Designing a nanobody against an Aspergillus transglycosylase SLT domain-containing protein

The target is a transglycosylase SLT domain-containing protein from Aspergillus.

Target sequence: MKLSHTAILLFTIFQSSLAIPEKRADDPATIAAIKVMAHRMVKNGESYNCLAAIIDRQSGWDYEAKNPSSGAYGLFQAYPPDRMASAGGDWKTNPETQLEWGLDYIRSRHRTACAAWKTLKETGSW

Starting nanobody, numbered sequentially along the chain: QVQLQESGGGLVQAGGSLRLSCAASGNIFSTSNSGWYRQAPGKEREFVAAIGSRGRTNYADSVKGRFTISRDNAKNTVYLQMNSLKPEDTAVYYCASGAGLYWGQGTQVTVSS

Predicted complex (target, then binder):
């Protein structure tokens, strides 16, 4: 009835949270998780809808999206892409770091997501 | 417009410590992510450490456990405590904030063997 000694060790290993998110960046479940993360990261008084419109236009929520000509990268198509390192060194593979960068950019450059979205719609850049 | 100024660089023996400071002319560190980057001669600039506006820290693998980033919002200053320095840490160290809109002029760190 009781699990073997090996089963106890396997249970301990599985609890260690070493599971890598191996899902592709364009996978619908991955995109859904990033949308939830973005929604949590907006502060009271900030527009999730305008933030989401920017991300959708720029990358379709693919945090590994890369423009093959310019090298613009990630959720916001940052260019040059190493700008995102200001939010963390894991910017290539961590969508939370990309979101932190993008929110910081919006707040620093445009003050609000809706102002940033308006600029992107009107000029094609932001 | 925000200006950033690094200080605290210098010459130090391997195994030694330095503390870098980055002072901002405006109130930016409580609302923006900030970080340290370094560039050795002939090499590309590389990420060292970052602290988010909410206090989350991130470090390059090469400095984890040796360097600590911190922030004092009252002084509008971000710090990099560098311990157990190695000759390969020799570089100009830059502070950056505002999602890469603002950069300091850099401070030289030289670690002699």
């Amino acid at each position: 009835m009781k699990l073997s000694h090996t089963a106890i060790l396997l249970f301990t290993i599985f609890q260690s949270s070493l599971a890598i998110p191996e899902k592709r960046a364009d996978d619908p479940a991955t995109i859904a998780a990033i949308k939830v993360m973005a929604h949590r990261m907006v502060k009271n008084g900030e527009s999730y809808n305008c933030l989401a419109a920017i991300i959708d236009r720029q990358s379709g929520w693919d945090y590994e999206a890369k423009n093959p000509s310019s090298g613009a990268y990630g959720l916001f198509q940052a260019y040059p892409p190493d700008r995102m390192a200001s939010a963390g060194g894991d910017w290539k593979t961590n969508p939370e770091t990309q979101l932190e960068w993008g929110l910081d950019y919006i707040r620093s450059r445009h003050r609000t997501a809706c102002a940033a979205w308006k600029t992107l719609k009107e000029t094609g850049s932001w | 417009q925000v200006q950033l100024q690094e200080s605290g660089g210098g010459l130090v023996q391997a195994g030694g410590s330095l503390r870098l400071s980055c002072a901002a002319s405006g109130n930016i560190f409580s609302t923006s992510n900030s970080g340290w980057y370094r560039q050795a001669p002939g090499k590309e600039r590389e990420f060292v450490a970052a602290i988010g506006s909410r206090g989350r820290t991130n470090y390059a693998d090469s400095v984890k456990g040796r360097f600590t980033i911190s922030r004092d919002n009252a002084k509008n200053t971000v710090y990099l405590q560098m311990n157990s320095l190695k000759p390969e840490d020799t570089a100009v160290y830059y502070c950056a904030s505002g999602a890469g809109l603002y950069w300091g002029q850099g401070t030289q760190v030289t670690v002699s063997s």

Every structure and binding outcome here is predicted from a model of the interface, not measured.

1. Q: If only substitutions that improve binding count, does G100A in the binder's CDR3 qualify?
A: It doesn't; predicted binding is flat. Glycine only grazes target S86, while alanine rests against target R83 and hydrogen-bonds to it through the backbone. Losses elsewhere, including the salt bridge from binder R54 to target E100, may cancel that gain. The starting design remains the parent, the best design so far.

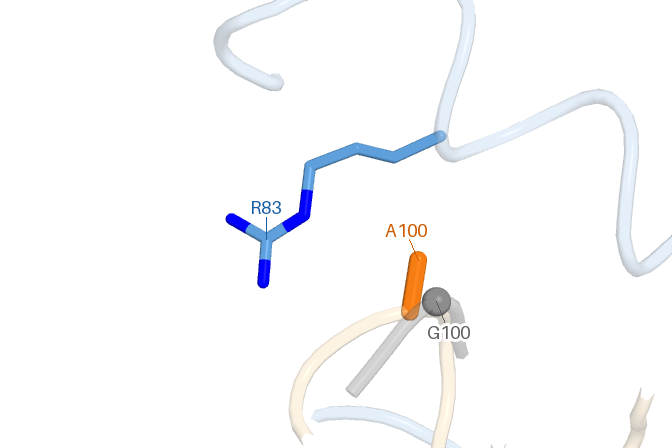
G100A beside target R83, with the old side chain in gray, the new one in orange and target residues in blue. Only one of the repeated predictions is pictured each time, with dashes for its possible hydrogen bonds; the discussion ignores those that don't recur across predictions.

2. Q: Would R56W in CDR2 be worth keeping?
A: No, predicted binding declines sharply. Arginine forms salt bridges with target E96 and E100 and a hydrogen bond with T97. Tryptophan brings bulk and no positive charge to this acidic patch, which may be why the variant has no reliable modelled placement.

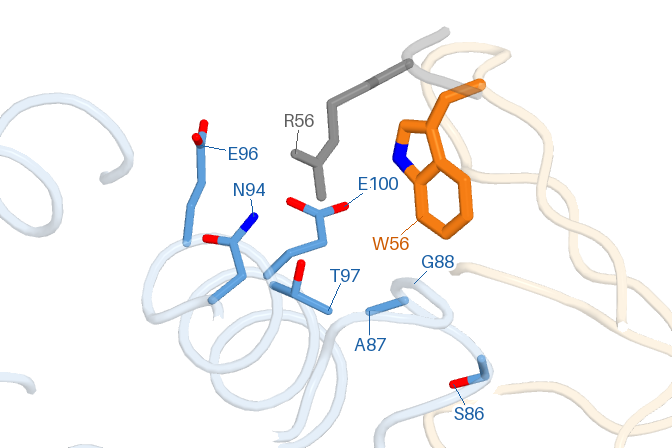
R56W with target E96, T97 and E100.

3. Q: What is the expected binding outcome of A99F in CDR3?
A: Probably much diminished binding. Alanine nestles against target W101, D104 and Y105, close enough for its backbone to hydrogen-bond to the first two. Phenylalanine yields no convincing complex, suggesting there is no room for a ring.

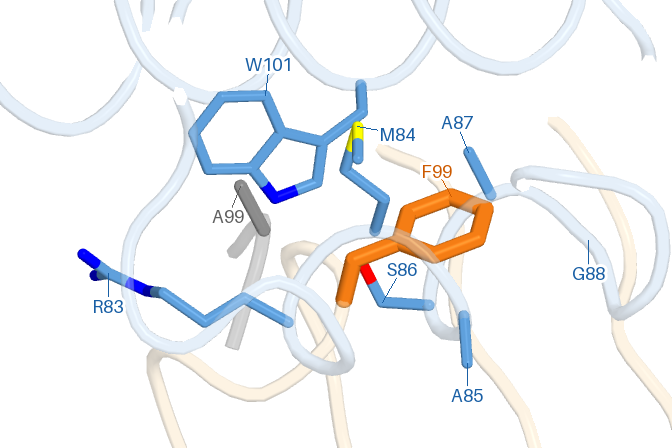
A99F laid onto the parent's pose, near target R83, S86 and W101.

4. Q: Would S32Y in CDR1 make a stronger or a weaker candidate?
A: Far weaker, by prediction. Serine's short hydroxyl side chain hydrogen-bonds to target D104. Tyrosine holds its hydroxyl much farther out, on a ring that probably fits poorly here, and the variant's position on the target becomes uncertain.

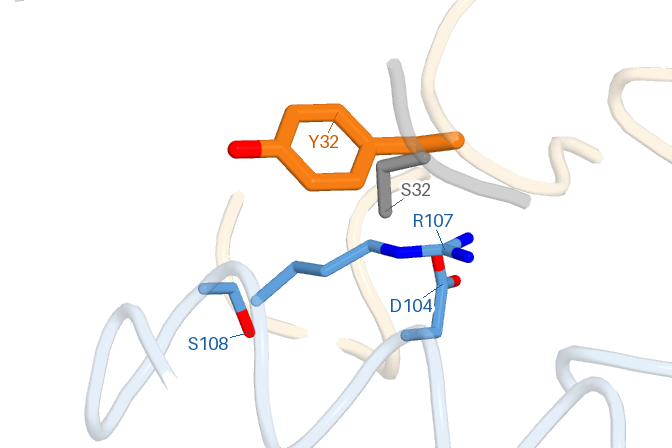
S32Y with target D104, R107 and S108.

5. Q: What happens to affinity when S30I in CDR1 and G52N in CDR2 are introduced together?
A: Predicted affinity rises. Position 30 makes no lasting target contact before or after. Neither does G52, but asparagine's amide reaches target E100 with a hydrogen bond. Binder Y37 also gains a bond to the backbone of target D82, while binder R56 loses its bond to target T97. Neither substitution is tested alone, so the credit belongs to the pair, and both enter the parent.

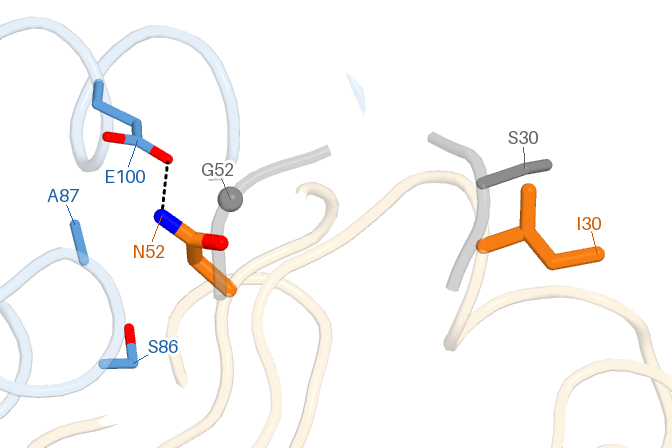
G52N and S30I with target S86, A87 and E100.

6. Q: On this parent, does G100A qualify as an improvement?
A: It doesn't; predicted binding drops steeply. Glycine now brushes target R83, and with alanine no dependable complex emerges. The same substitution is neutral in trial 1, so its cost appears to depend on the rest of the binder. The contacts don't show why.

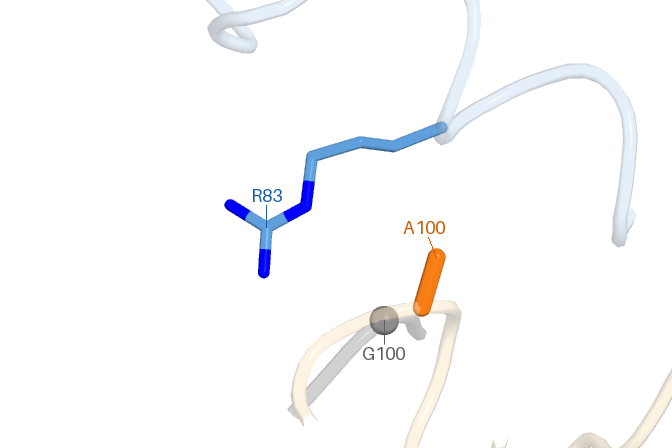
G100A next to target R83.

7. Q: If L101Y in CDR3 were adopted, would it be worth keeping?
A: Yes, modelled binding improves. Leucine lies against target S108 and R109, and tyrosine keeps both while also reaching Y105, so broader coverage of this helix plausibly helps. New hydrogen bonds also link binder N33 to target D104, and the binder's G100 backbone to target R83. L101Y joins the parent.

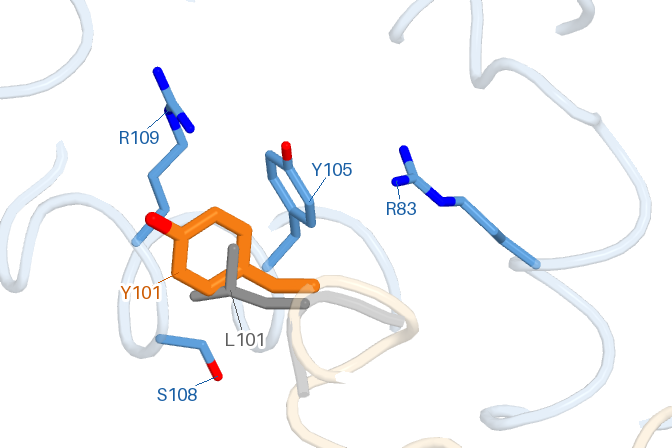
L101Y with target R83, Y105, S108 and R109.

8. Q: What should we expect from S32N?
A: Probably diminished binding. Asparagine keeps serine's hydrogen bond to target D104 and adds one to S108, and CDR3 gains bonds too. However, binder N33 loses a bond to target D104, and binder Y101 slips off target Y105. The larger side chain may disturb the fit more than the extra bonds can repay.

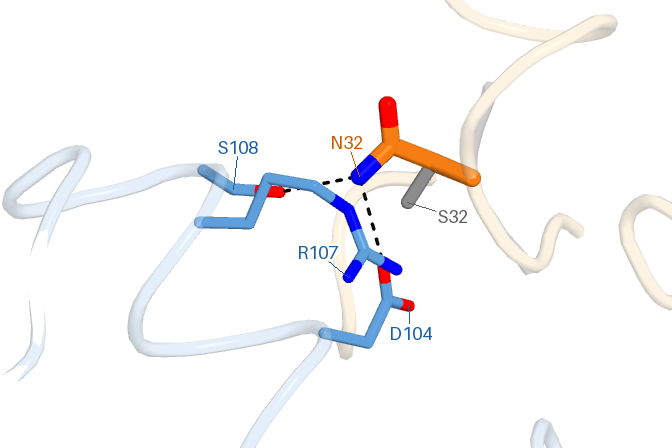
S32N with target D104, R107 and S108.

9. Q: Would A50D in CDR2 give a stronger or a weaker binder?
A: Much weaker, the prediction suggests, with no well-defined placement. Alanine's methyl group sits against target S86. Aspartate probably crowds that spot and buries a charge that would be better off in water.

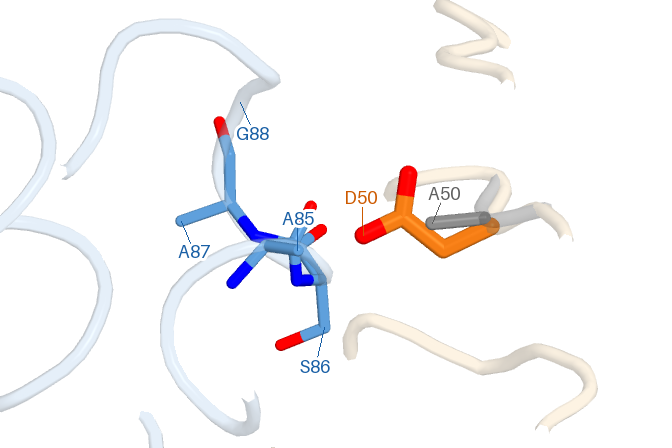
A50D laid onto the parent's pose, near target A85, S86, A87 and G88.

10. Q: What does N33A in CDR1 do to affinity?
A: Computed affinity holds steady, and the parent stays. Alanine still touches target S86 and keeps the backbone hydrogen bond to D104. Asparagine's side-chain contacts with target D104 disappear, as does the bond from binder S32, so these seem dispensable here.

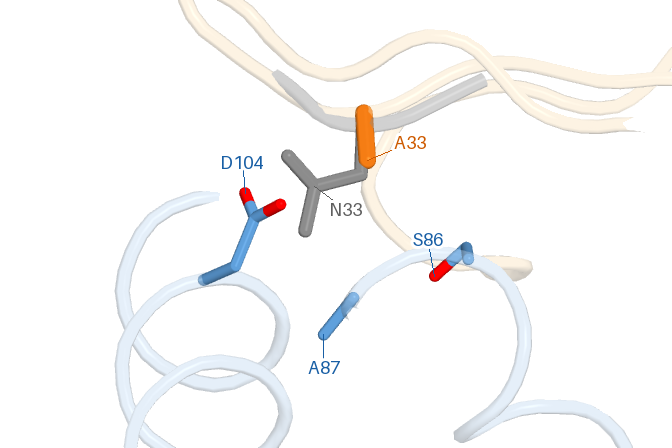
N33A with target S86, A87 and D104.

11. Q: Does Y101V count as a gain in binding?
A: It doesn't; predicted binding is level, so tyrosine stays. Valine meets the same target residues, Y105, S108 and R109, while binder A99 and Y102 pick up hydrogen bonds. Covering this patch apparently needs no aromatic ring.

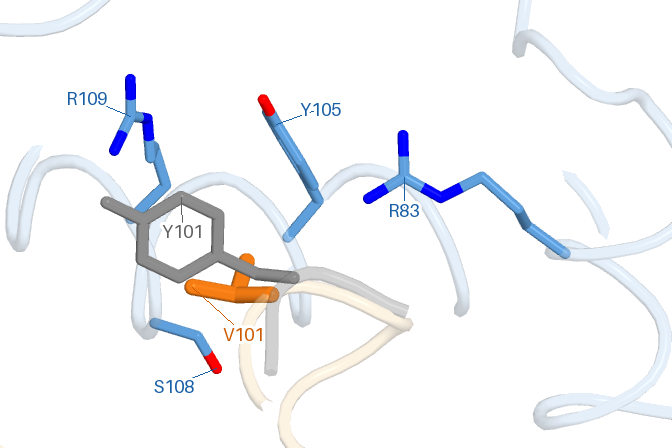
Y101V with target R83, Y105, S108 and R109.

12. Q: Is Y102W in CDR3 worth adopting?
A: Not especially; modelled binding barely changes. Tyrosine only skims target S108, whereas tryptophan settles against it, and the binder's A99 backbone gains a bond to target D104. A small polar serine probably offers a large ring little useful surface.

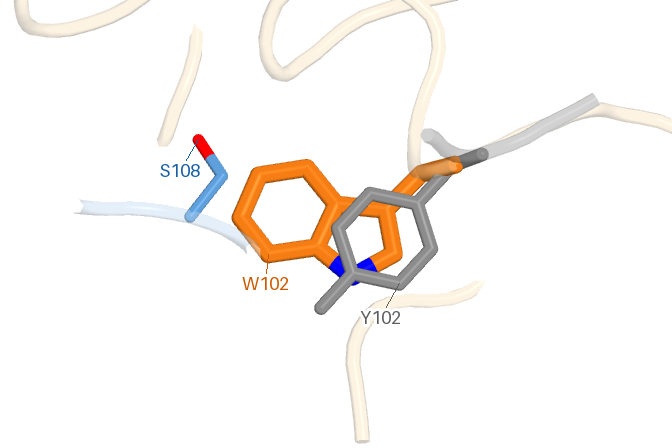
Y102W beside target S108.

13. Q: What is the expected outcome of combining G100A and Y101V?
A: Probably reduced binding. Position 100 keeps its backbone bond to target R83, position 101 keeps its packing, and hydrogen bonds appear elsewhere, so the contacts don't explain the decline. Y101V alone is neutral on this parent, which points to the added alanine.

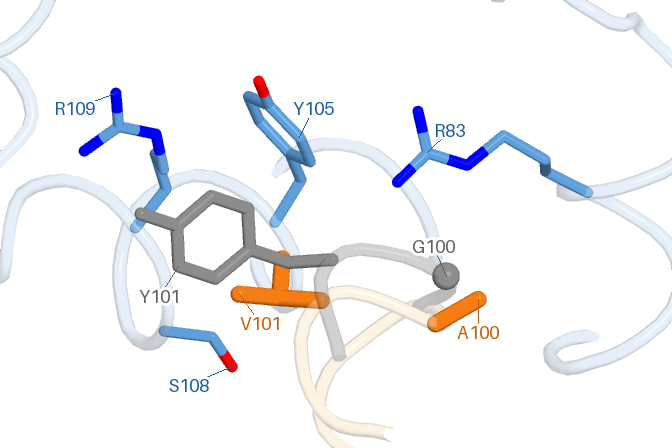
G100A and Y101V with target R83, Y105, S108 and R109.

14. Q: Would N33A with Y101V be a stronger or a weaker candidate?
A: Neither; it is predicted to be about equivalent, and the parent stays. Binder A33 loses the side-chain contacts with target D104 but retains the backbone bond and still touches target S86. Valine lets go of target S108 while holding Y105 and R109. Both smaller side chains seem tolerated together, as they are separately.

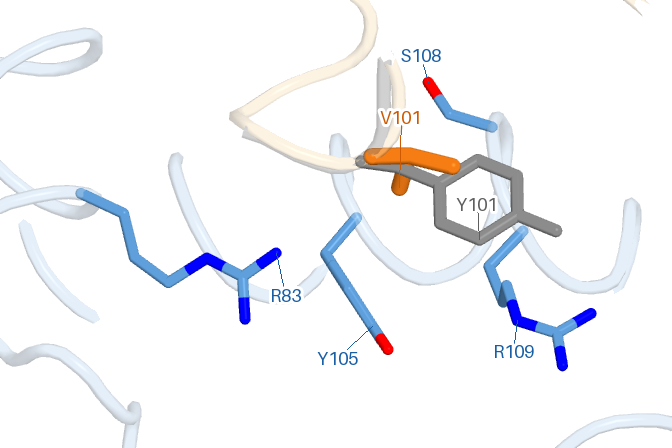
Y101V near target R83, Y105, S108 and R109.

15. Q: What happens to affinity with A50Y?
A: Predicted affinity falls sharply. Alanine fits against target S86, but tyrosine leaves the binder without a trustworthy placement. With a charged and an aromatic replacement both faring badly, limited space is the simplest inference.

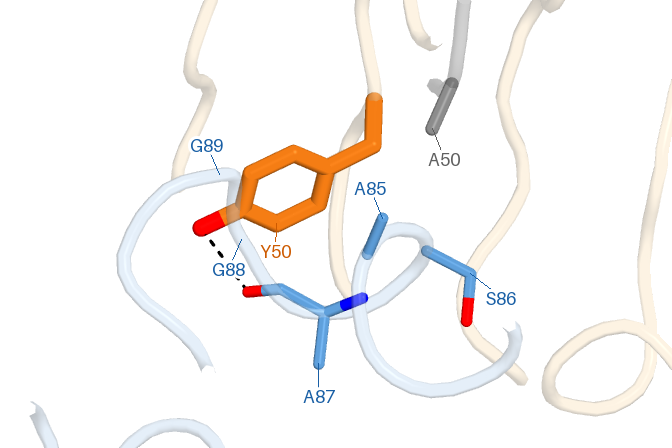
A50Y with target residues A85 through G89.

16. Q: If the bar is better binding, does S32R clear it?
A: It doesn't; predicted binding goes down. Serine's hydrogen bond to target D104 is lost, as is one from binder N33. Arginine instead lies against target R107, with its positive charge near those of R107 and R111. Repulsion probably contributes, though size may matter too, since tyrosine and asparagine also do worse than serine.

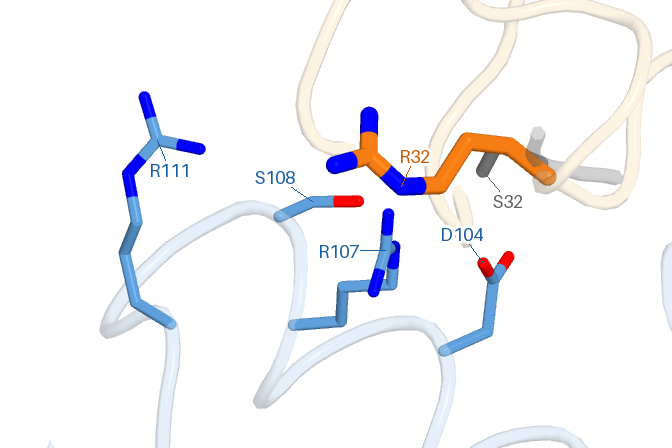
S32R with target D104, R107, S108 and R111.

17. Q: Would A99G be worth keeping?
A: Yes, predicted binding improves, and A99G enters the parent. Glycine gives up alanine's packing against target W101, D104 and Y105, but its backbone bonds to D104 as well as W101. Binder N33 gains contact with target A87, and binder Y102 bonds to the backbone of target S108. Both new bonds also appear in variants that bring no gain, so relief of crowding may matter more, which would fit the A99F result.

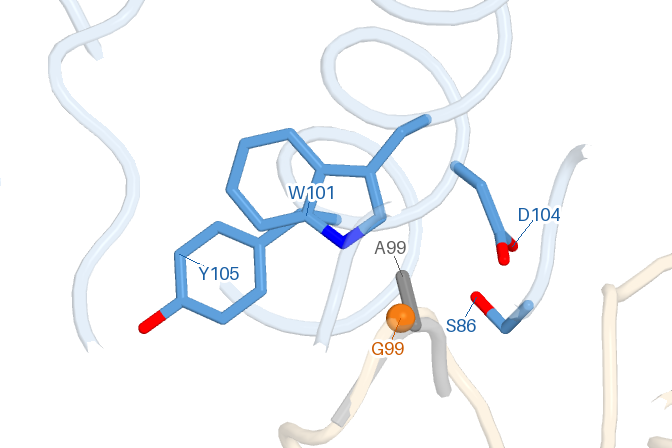
A99G with target S86, W101, D104 and Y105.

18. Q: With G99 in place, what is the expected outcome of Y101V?
A: Probably unchanged binding. Valine again covers target Y105, S108 and R109, as tyrosine does. Both reach Y105 where the original leucine does not, suggesting that this contact matters more than side-chain size. The parent keeps tyrosine.

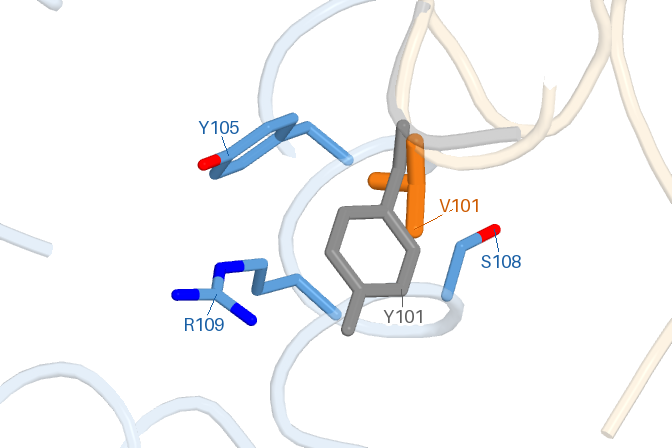
Y101V with target Y105, S108 and R109.

19. Q: Would G100A with Y101V make this parent stronger or weaker?
A: Weaker, by prediction. Alanine keeps the backbone bond to target R83 and adds packing there, while valine preserves tyrosine's contacts. Y101V alone is neutral, so alanine is again implicated, though the contacts give no reason. The loop may need glycine's flexibility in these later parents more than in the starting design.

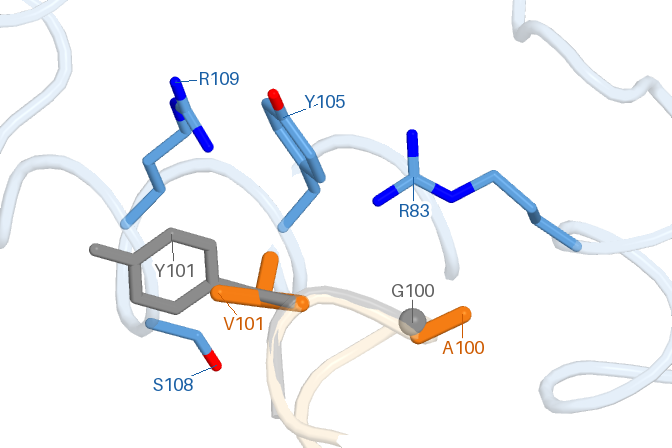
G100A and Y101V near target R83, Y105, S108 and R109.

The best design overall carries S30I, G52N, L101Y and A99G. It is predicted to bind far better than the start, with a confidently modelled interface.

Final sequence: QVQLQESGGGLVQAGGSLRLSCAASGNIFITSNSGWYRQAPGKEREFVAAINSRGRTNYADSVKGRFTISRDNAKNTVYLQMNSLKPEDTAVYYCASGGGYYWGQGTQVTVSS

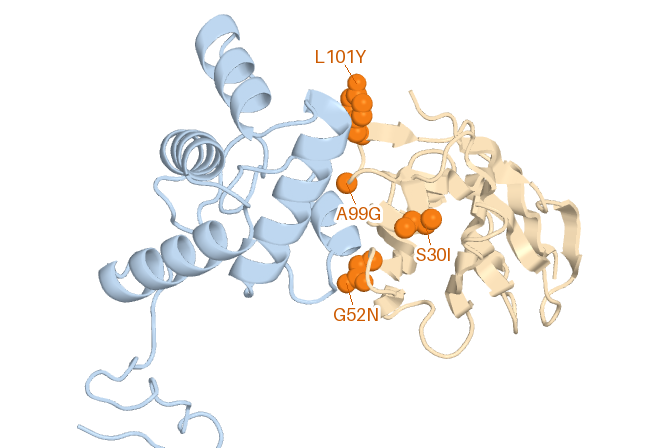
The whole final complex, with the target in pale blue, the binder in pale orange and the side chains that differ from the start as orange spheres.

So what does this target want from a binder? The predictions favor small residues where the nanobody comes closest: glycine at 99 against target W101 and D104, glycine at 100 against target R83, alanine at 50 against target S86, and serine at 32 bonding to target D104. At binder position 101 they favor a side chain that reaches target Y105 as well as R109, with tyrosine and valine serving about equally. Position 33 accepts asparagine or alanine, both of which bond to target D104 through the backbone.

Around that core, binder Y37, F47 and N58 hold the target's stretch from D82 to G89, and binder R54 pairs with target E100. The predictions also favor I30 and N52 as a pair, and arginine over tryptophan at 56, although none of these three is among the final model's main contacts. They argue against bulk at binder positions 32, 50 and 99, aspartate at 50, alanine at 100, and positive charge beside target R107 and R111.